# Minibinder variants against a Fido domain-containing protein

The target was a Fido domain-containing protein.

Target sequence: MRYLSISEVFELHDRIISSSGGLRGIRDINALESAVNQPRQTFDQKDLYPDIVTKAAAICFSLVMNHPFVDGNKRVGHAAMETFLILNGYEIISSVDEQERVMLELAAGKMSRINFSEWLNNHISHISG

Starting binder sequence: DKLDEGLHKLVKAVRFFQNNPDKKEKVAEMLQEIFDEGIKAIKENDDLHLPEIVFKFVEAIFELILADAGEGAKKAFEKFEKDFEKVMKEKRSQ

Predicted structure:
Amino acid sequence: MRYLSISEVFELHDRIISSSGGLRGIRDINALESAVNQPRQTFDQKDLYPDIVTKAAAICFSLVMNHPFVDGNKRVGHAAMETFLILNGYEIISSVDEQERVMLELAAGKMSRINFSEWLNNHISHISG
Amino acid sequence: DKLDEGLHKLVKAVRFFQNNPDKKEKVAEMLQEIFDEGIKAIKENDDLHLPEIVFKFVEAIFELILADAGEGAKKAFEKFEKDFEKVMKEKRSQ
């Protein structure tokens, strides 16, 4: 299992702001650390997010909803999810427009963590090598 | 790895300040130690890219707390900035 570090998520955010605009800066460092660590969370010594899909959904959901950056939280949440999946041998199979619609619904608070995970599970494929 | 450990210590120091805003001298002491350890870790790391990301992260954190953290924290960051520039200049020249 390959996880993203806090420095890797920060780099993703920096690159997004540099390439597509927005305000730089961390709004809440505790929210950032919490979101980055969400895929590693356990309850009673068992993973709260037991598989690649639930872990990928967890980092995305938490980055979007915790709002750790001044700007670009939706974009970095999406990018972190894509990167986490690729590093673990998977890719999202969905159009750019559908992914944008889902990310907007997520950011608007219209999707539960469970519903977002289910959407991702239905739109993922193993990367053929 | 030592650089990521330093970033986690930095996050803990910011959390300590947020929970103890009157303890500015302790925060400055914590930052000075974290930054000095960070410079040592940068010197031991052959990569030129990761230290630049770490510096940007430290800069973003300092902007978060700068107005409230006091003169000691400002001096700790200024020293880190000077040390970082010196180390990176030496690394790039090799």

All structures and binding outcomes described here were computed predictions, not measurements.

## Trial 1: phenylalanine 57 to tryptophan

With phenylalanine 57 changed to tryptophan, the binder was predicted to hold the target less firmly than the starting baseline. Phe57, on binder helix 3, had nestled among the target's Ile6, Phe10, Ile26 and Ile29. The variant could not be placed reliably, suggesting that this hydrophobic patch had little room for a larger ring system.

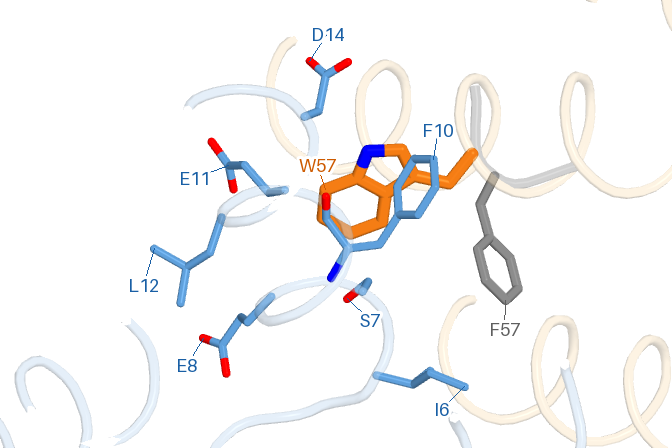
Phenylalanine 57 (gray) to tryptophan (orange), overlaid on the baseline pose, with target residues including Ile6 and Phe10 in blue. In every panel, a dashed line is a polar contact in that particular model; the discussion ignores those that don't recur across predictions.

## Trial 2: isoleucine 53 to phenylalanine, phenylalanine 57 to histidine

When isoleucine 53 became phenylalanine and phenylalanine 57 became histidine, the binder was expected to bind worse. Ile53, also on helix 3, had rested against the target's Ser7 and Glu11. No dependable binding arrangement emerged. Extra bulk at 53 or a polar ring in the hydrophobic patch at 57 could each have been responsible.

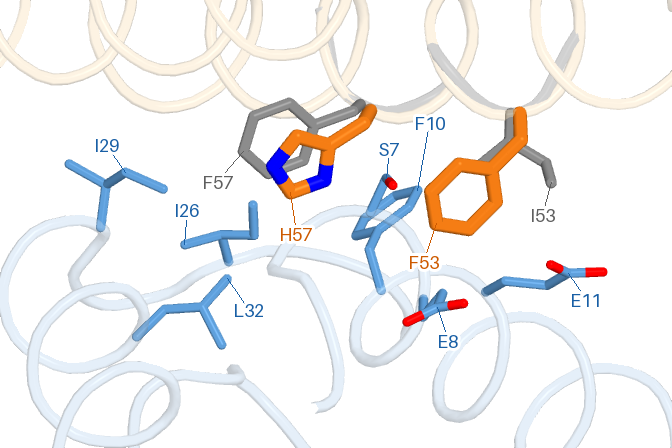
Isoleucine 53 to phenylalanine and phenylalanine 57 to histidine, overlaid on the baseline pose near target Ser7, Phe10, Glu11 and Ile29.

## Trial 3: valine 14 to methionine, glutamine 18 to tyrosine

The variant carried valine 14 to methionine and glutamine 18 to tyrosine; predicted affinity decreased relative to the baseline. On binder helix 1, Val14 had only grazed the target's Ile29, while Gln18 had hydrogen-bonded to target Asn30. The variant's placement was uncertain. Both replacements were larger, and tyrosine removed an amide well suited to pairing with asparagine, but their effects were not separated.

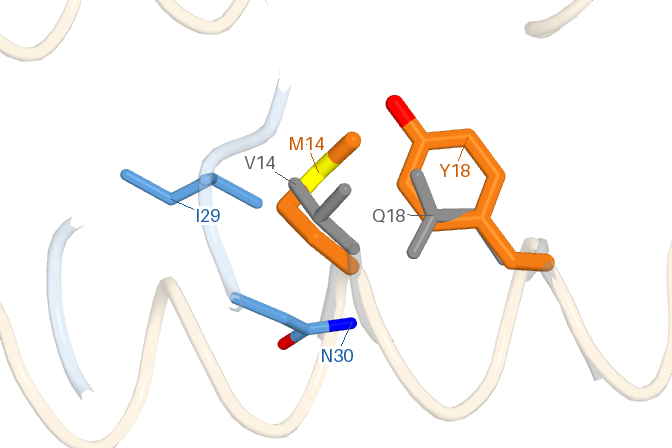
Valine 14 to methionine and glutamine 18 to tyrosine, beside target Ile29 and Asn30.

## Trial 4: valine 11 to alanine

Given valine 11 to alanine, predicted binding dropped. Val11, on binder helix 1, had leaned on the target's Ile29 and Glu33, and the alanine variant had no convincing position on the target. Trimming the branched side chain to a methyl group probably left a gap beside Ile29.

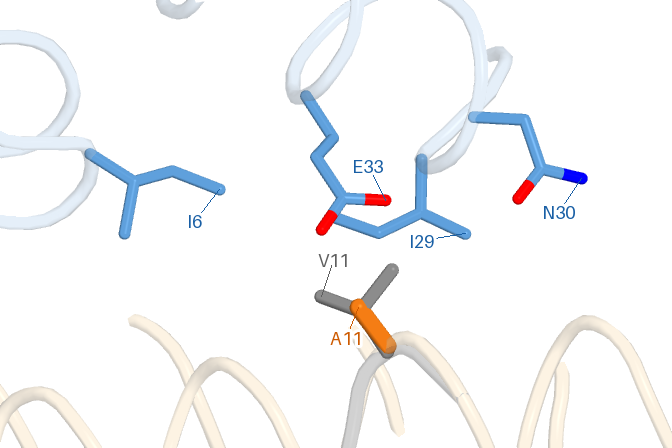
Valine 11 to alanine, overlaid on the baseline pose near target Ile29 and Glu33.

## Trial 5: isoleucine 53 to tyrosine, leucine 64 to arginine

With isoleucine 53 changed to tyrosine and leucine 64 to arginine, the modelled binder held the target less firmly. On helix 3, Ile53 had met the target's Ser7 and Glu11, and Leu64 had covered its Ile29. The new complex was too uncertain to interpret. An aromatic ring at 53 may have crowded the interface, or a charge at 64 may have suited Ile29 poorly. The starting design remained the baseline.

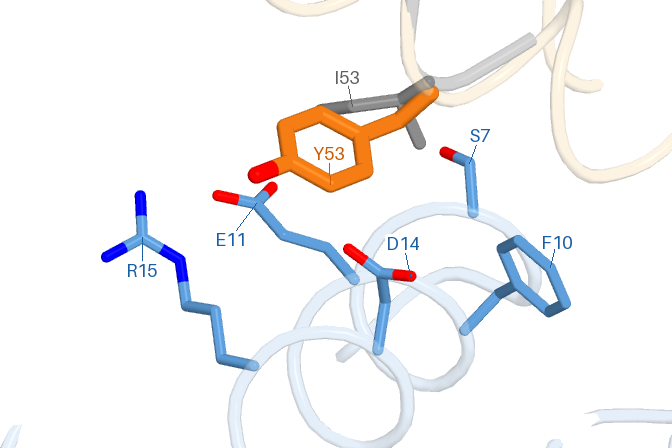
Isoleucine 53 to tyrosine, near target Ser7, Phe10, Glu11 and Asp14.

## Trial 6: aspartate 4 to glutamate, alanine 60 to glutamine

When aspartate 4 became glutamate and alanine 60 became glutamine, the binder was predicted to bind far better. Asp4, early in binder helix 1, had hydrogen-bonded to the target's Ser7. The longer Glu4 kept that bond, reached the Ser7 backbone, and both touched and hydrogen-bonded to target Ser5.

On helix 3, Gln60 retained alanine's contact with target Phe10 and added a hydrogen bond to the backbone of target Ile26, in a loop. Both mutations seemed to bring polar groups within reach of new partners, though neither could be credited alone. Both entered the baseline.

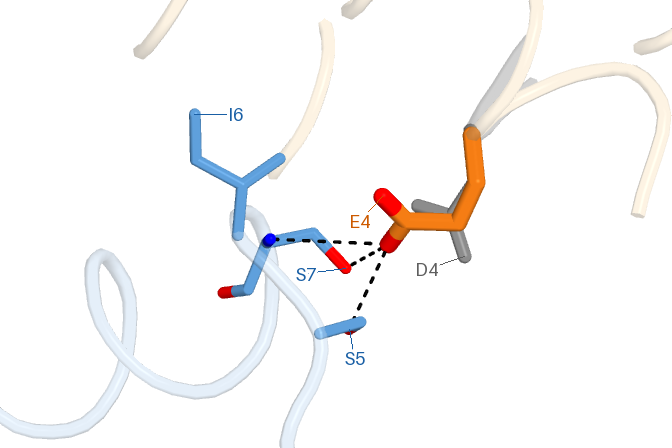
Aspartate 4 to glutamate, beside target Ser5, Ile6 and Ser7.

## Trial 7: lysine 23 to glutamate, glutamine 60 to leucine

The variant combined lysine 23 to glutamate with glutamine 60 to leucine; computed affinity fell far below the baseline. Lys23 sat in a binder loop without lasting target contact, whereas Gln60 had engaged the target's Phe10 and Ile26 backbone. No trustworthy complex resulted. Leucine's side chain cannot form hydrogen bonds, which made it the likelier cause, although the charge reversal could not be excluded.

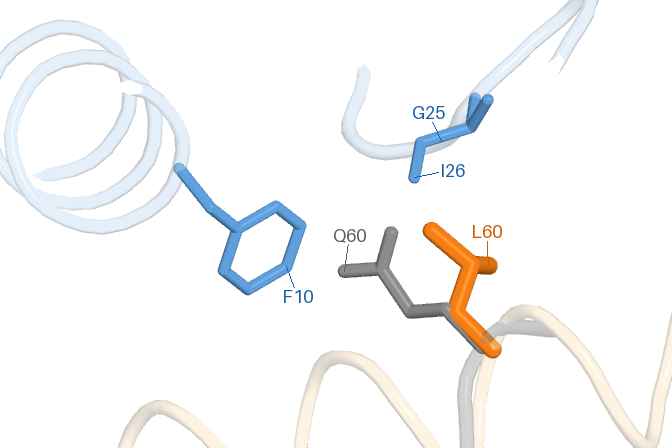
Glutamine 60 to leucine, beside target Phe10, Gly25 and Ile26.

## Trial 8: glutamate 4 to proline

Given glutamate 4 to proline, predicted binding dropped sharply. The binder's Glu4 had hydrogen-bonded to target Ser5 and Ser7, and the variant could not be positioned with any certainty. Proline removed the carboxylate that accepted those bonds and may also have altered the start of helix 1.

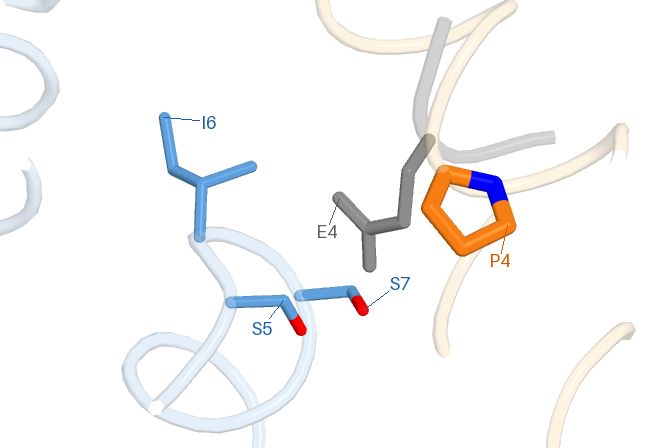
Glutamate 4 to proline, next to target Ser5, Ile6 and Ser7.

## Trial 9: phenylalanine 62 to methionine

With phenylalanine 62 changed to methionine, the binder was predicted to hold the target far more firmly. Neither residue at this helix 3 position made sustained contact with the target, so direct contacts did not explain the gain. Elsewhere, the binder's Phe57 newly touched target Ser7 and Leu32, and its Gln60 settled against target Ile26. A flexible methionine may have let the helix seat differently. Met62 was carried forward.

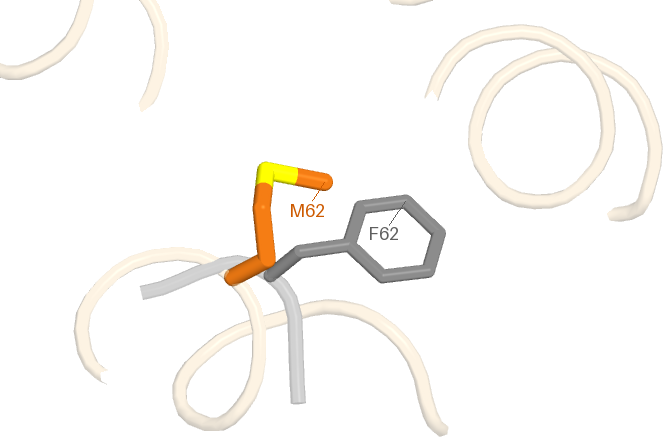
Phenylalanine 62 to methionine, with no target residue close enough to show.

## Trial 10: phenylalanine 57 to leucine, glutamine 60 to tyrosine

When phenylalanine 57 became leucine and glutamine 60 became tyrosine, the binder was expected to bind worse. Phe57 had spanned the target's Ile6, Ser7, Phe10, Ile26, Ile29 and Leu32, but Leu57 reached only Phe10. Tyr60 kept contact with target Phe10 and Ile26 and added Gly25, while the binder's Leu64 lost Ile26. Poorer filling of the hydrophobic patch was a plausible cause, though tyrosine may have contributed.

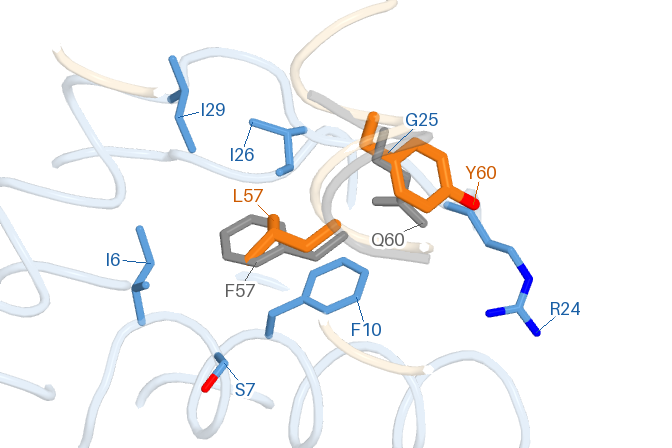
Phenylalanine 57 to leucine and glutamine 60 to tyrosine, among target Ile6, Phe10, Gly25, Ile26 and Ile29.

## Trial 11: histidine 49 to aspartate, glutamine 60 to alanine

The variant carried histidine 49 to aspartate and glutamine 60 to alanine; predicted affinity decreased greatly relative to the baseline. His49, on binder helix 3, had lain against the target's Glu11 and hydrogen-bonded to it. Asp49 made no lasting contact, perhaps because the carboxylates repelled each other. Ala60 still touched target Phe10 and Ile26, so the visible loss was at 49, but removing glutamine's amide could also have mattered.

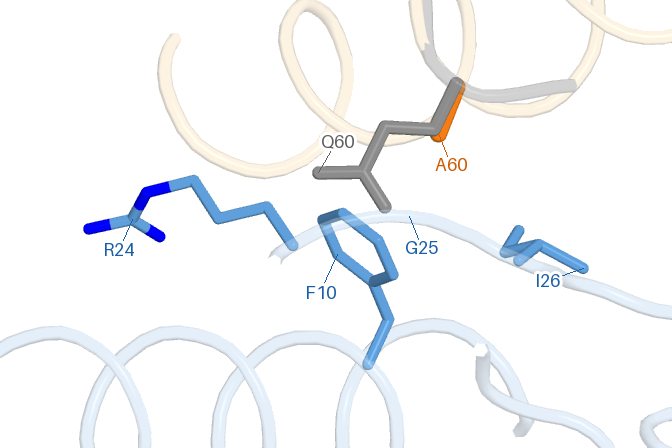
Glutamine 60 to alanine, near target Phe10, Arg24, Gly25 and Ile26.

## Trial 12: isoleucine 61 to threonine

Given isoleucine 61 to threonine, predicted binding rose. Both side chains at this helix 3 position touched the target's Ile29. The binder's His8 gained packing against target Glu33 and its Val14 against Ile29, while its Phe57 gave up Ser7 and Leu32. The smaller, still branched threonine may have let helix 1 sit closer, although these mixed changes gave no clear explanation. Thr61 joined the baseline.

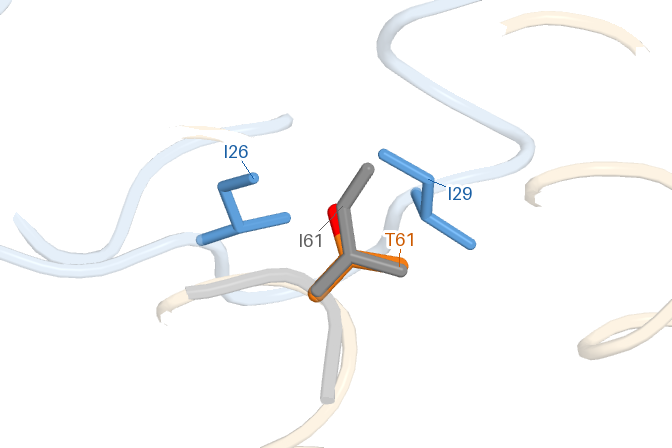
Isoleucine 61 to threonine, beside target Ile26 and Ile29.

## Trial 13: phenylalanine 57 to tyrosine, leucine 64 to tryptophan

With phenylalanine 57 changed to tyrosine and leucine 64 to tryptophan, the modelled binder held the target far less firmly. Tyr57 kept the target's Phe10 and Ile26 but exchanged Ile6 and Ile29 for His13 and Phe69, hydrogen-bonding to His13 and the Asp14 backbone. Trp64 met target Gly25 and Val70 instead of Ile26 and Ile29.

Other packing shifted too: the binder's Glu4, Leu7 and Val11 gained contacts, while its Arg15, His49 and Lys56 lost packing against target Asn30, Glu11 and Phe10, respectively. The new hydrogen bonds apparently did not make up for the disturbed fit.

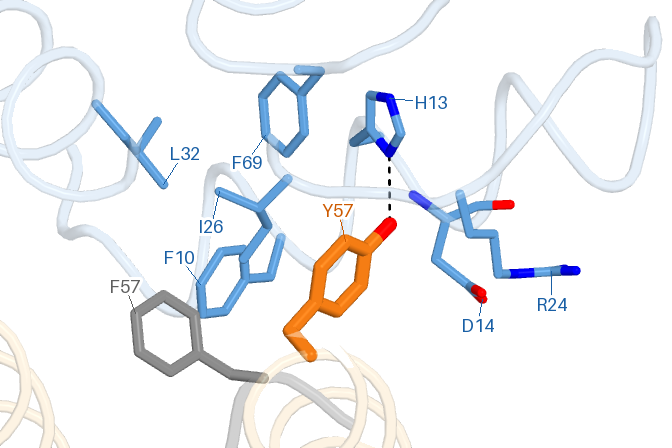
Phenylalanine 57 to tyrosine, among target Phe10, His13, Asp14, Ile26 and Phe69.

## Trial 14: phenylalanine 57 to valine, glutamine 60 to leucine

When phenylalanine 57 became valine and glutamine 60 became leucine, the binder was predicted to bind far worse. In the baseline, Phe57 filled the hydrophobic patch and Gln60 lay against target Phe10, Arg24 and Ile26. The variant lacked a reliable binding mode. Valine was probably too short to span the patch, but its effect could not be separated from leucine's.

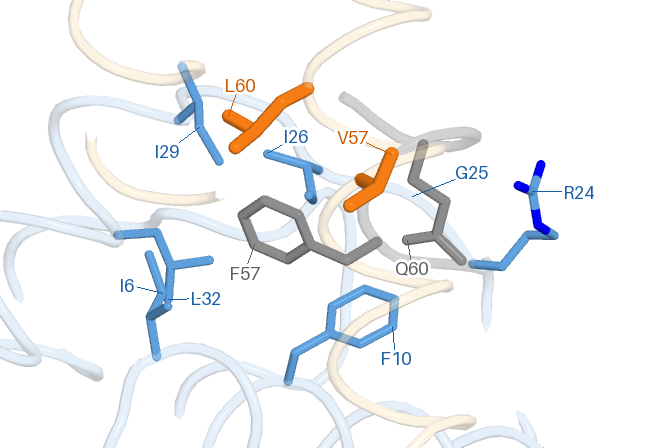
Phenylalanine 57 to valine and glutamine 60 to leucine, overlaid on the baseline pose near target Phe10, Arg24, Ile26 and Ile29.

## Trial 15: glutamine 60 to leucine

The variant carried only glutamine 60 to leucine; computed affinity decreased steeply relative to the baseline. Gln60's contacts with the target's Phe10, Arg24 and Ile26 disappeared, Leu60 found no stable partner, and the binder shifted on the target. This mutation alone was therefore enough for a large predicted loss. The target loop, with its polar backbone and arginine, probably suited a slender amide better than a branched hydrocarbon.

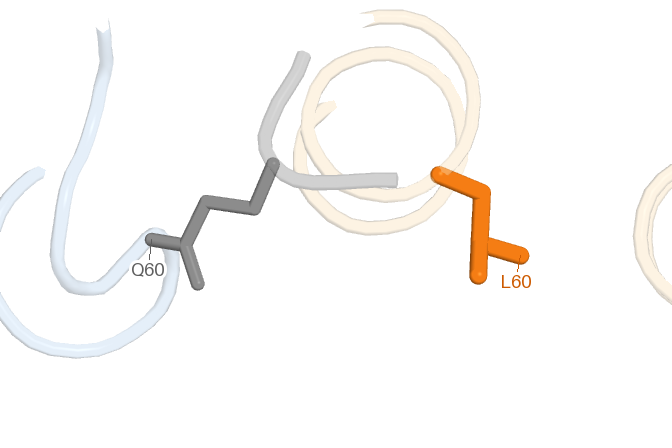
Glutamine 60 to leucine, with the baseline binder overlaid on the new pose and no target residue close enough to show.

## Trial 16: glutamate 59 to arginine, glutamine 60 to methionine

Given glutamate 59 to arginine and glutamine 60 to methionine, predicted binding dropped. Glu59, on binder helix 3, had brushed the target's Arg24, whereas Arg59 made no persistent contact. Met60 kept target Phe10 and Ile26 but traded Arg24 for Gly25. The binder's Leu64 lost target Ile26 and Ile29, although its Glu4, Val11 and Ile53 gained packing. Repulsion from Arg24 or the missing amide at 60 could have explained the decline. Neither mutation was kept.

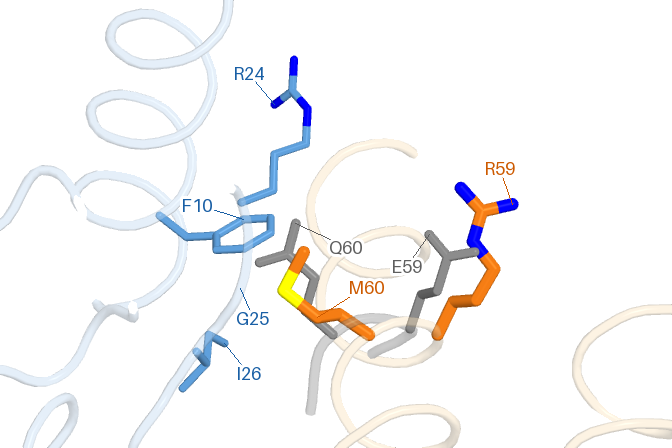
Glutamate 59 to arginine and glutamine 60 to methionine, near target Phe10, Arg24, Gly25 and Ile26.

## The final design and what the target wants

The best design was the baseline from trial 12, combining aspartate 4 to glutamate, alanine 60 to glutamine, isoleucine 61 to threonine and phenylalanine 62 to methionine. It was predicted to bind far better than the start, with a confidently modelled interface.

Final binder sequence: DKLEEGLHKLVKAVRFFQNNPDKKEKVAEMLQEIFDEGIKAIKENDDLHLPEIVFKFVEQTMELILADAGEGAKKAFEKFEKDFEKVMKEKRSQ

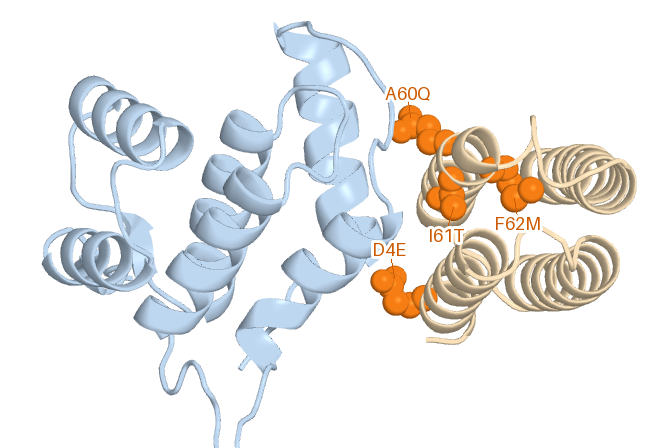
The final complex, with the target in pale blue, the binder in pale orange and side chains that differ from the start as orange spheres.

The predictions favored a hydrophobic center, with binder Phe57 against the target's Ile6, Phe10, Ile26 and Ile29. Every variant that replaced it fared worse, though only tryptophan was tested alone. Around it, binder Leu7 covered target Ile6, while binder Val11, Val14, Thr61 and Leu64 surrounded Ile29. Threonine was preferred to isoleucine at 61, and methionine to phenylalanine at 62, the latter apparently indirectly.

At the rim, the favored design matched polar side chains to target partners: Glu4 to Ser5 and Ser7, His8 and Arg15 to Glu33, Arg15 and Gln18 to Asn30, His49 to Glu11, Lys56 to Asp14, Glu63 to Arg24, and Gln60 to the loop around Ile26. Positions 8, 15, 56 and 63 were never varied.

The predictions argued against proline at binder position 4, alanine at 11, tryptophan at 57 and leucine at 60. On the weaker evidence of paired mutations, they also discouraged larger residues at 14 and 18, an acid at 49, aromatics at 53, arginine at 59, and arginine or tryptophan at 64.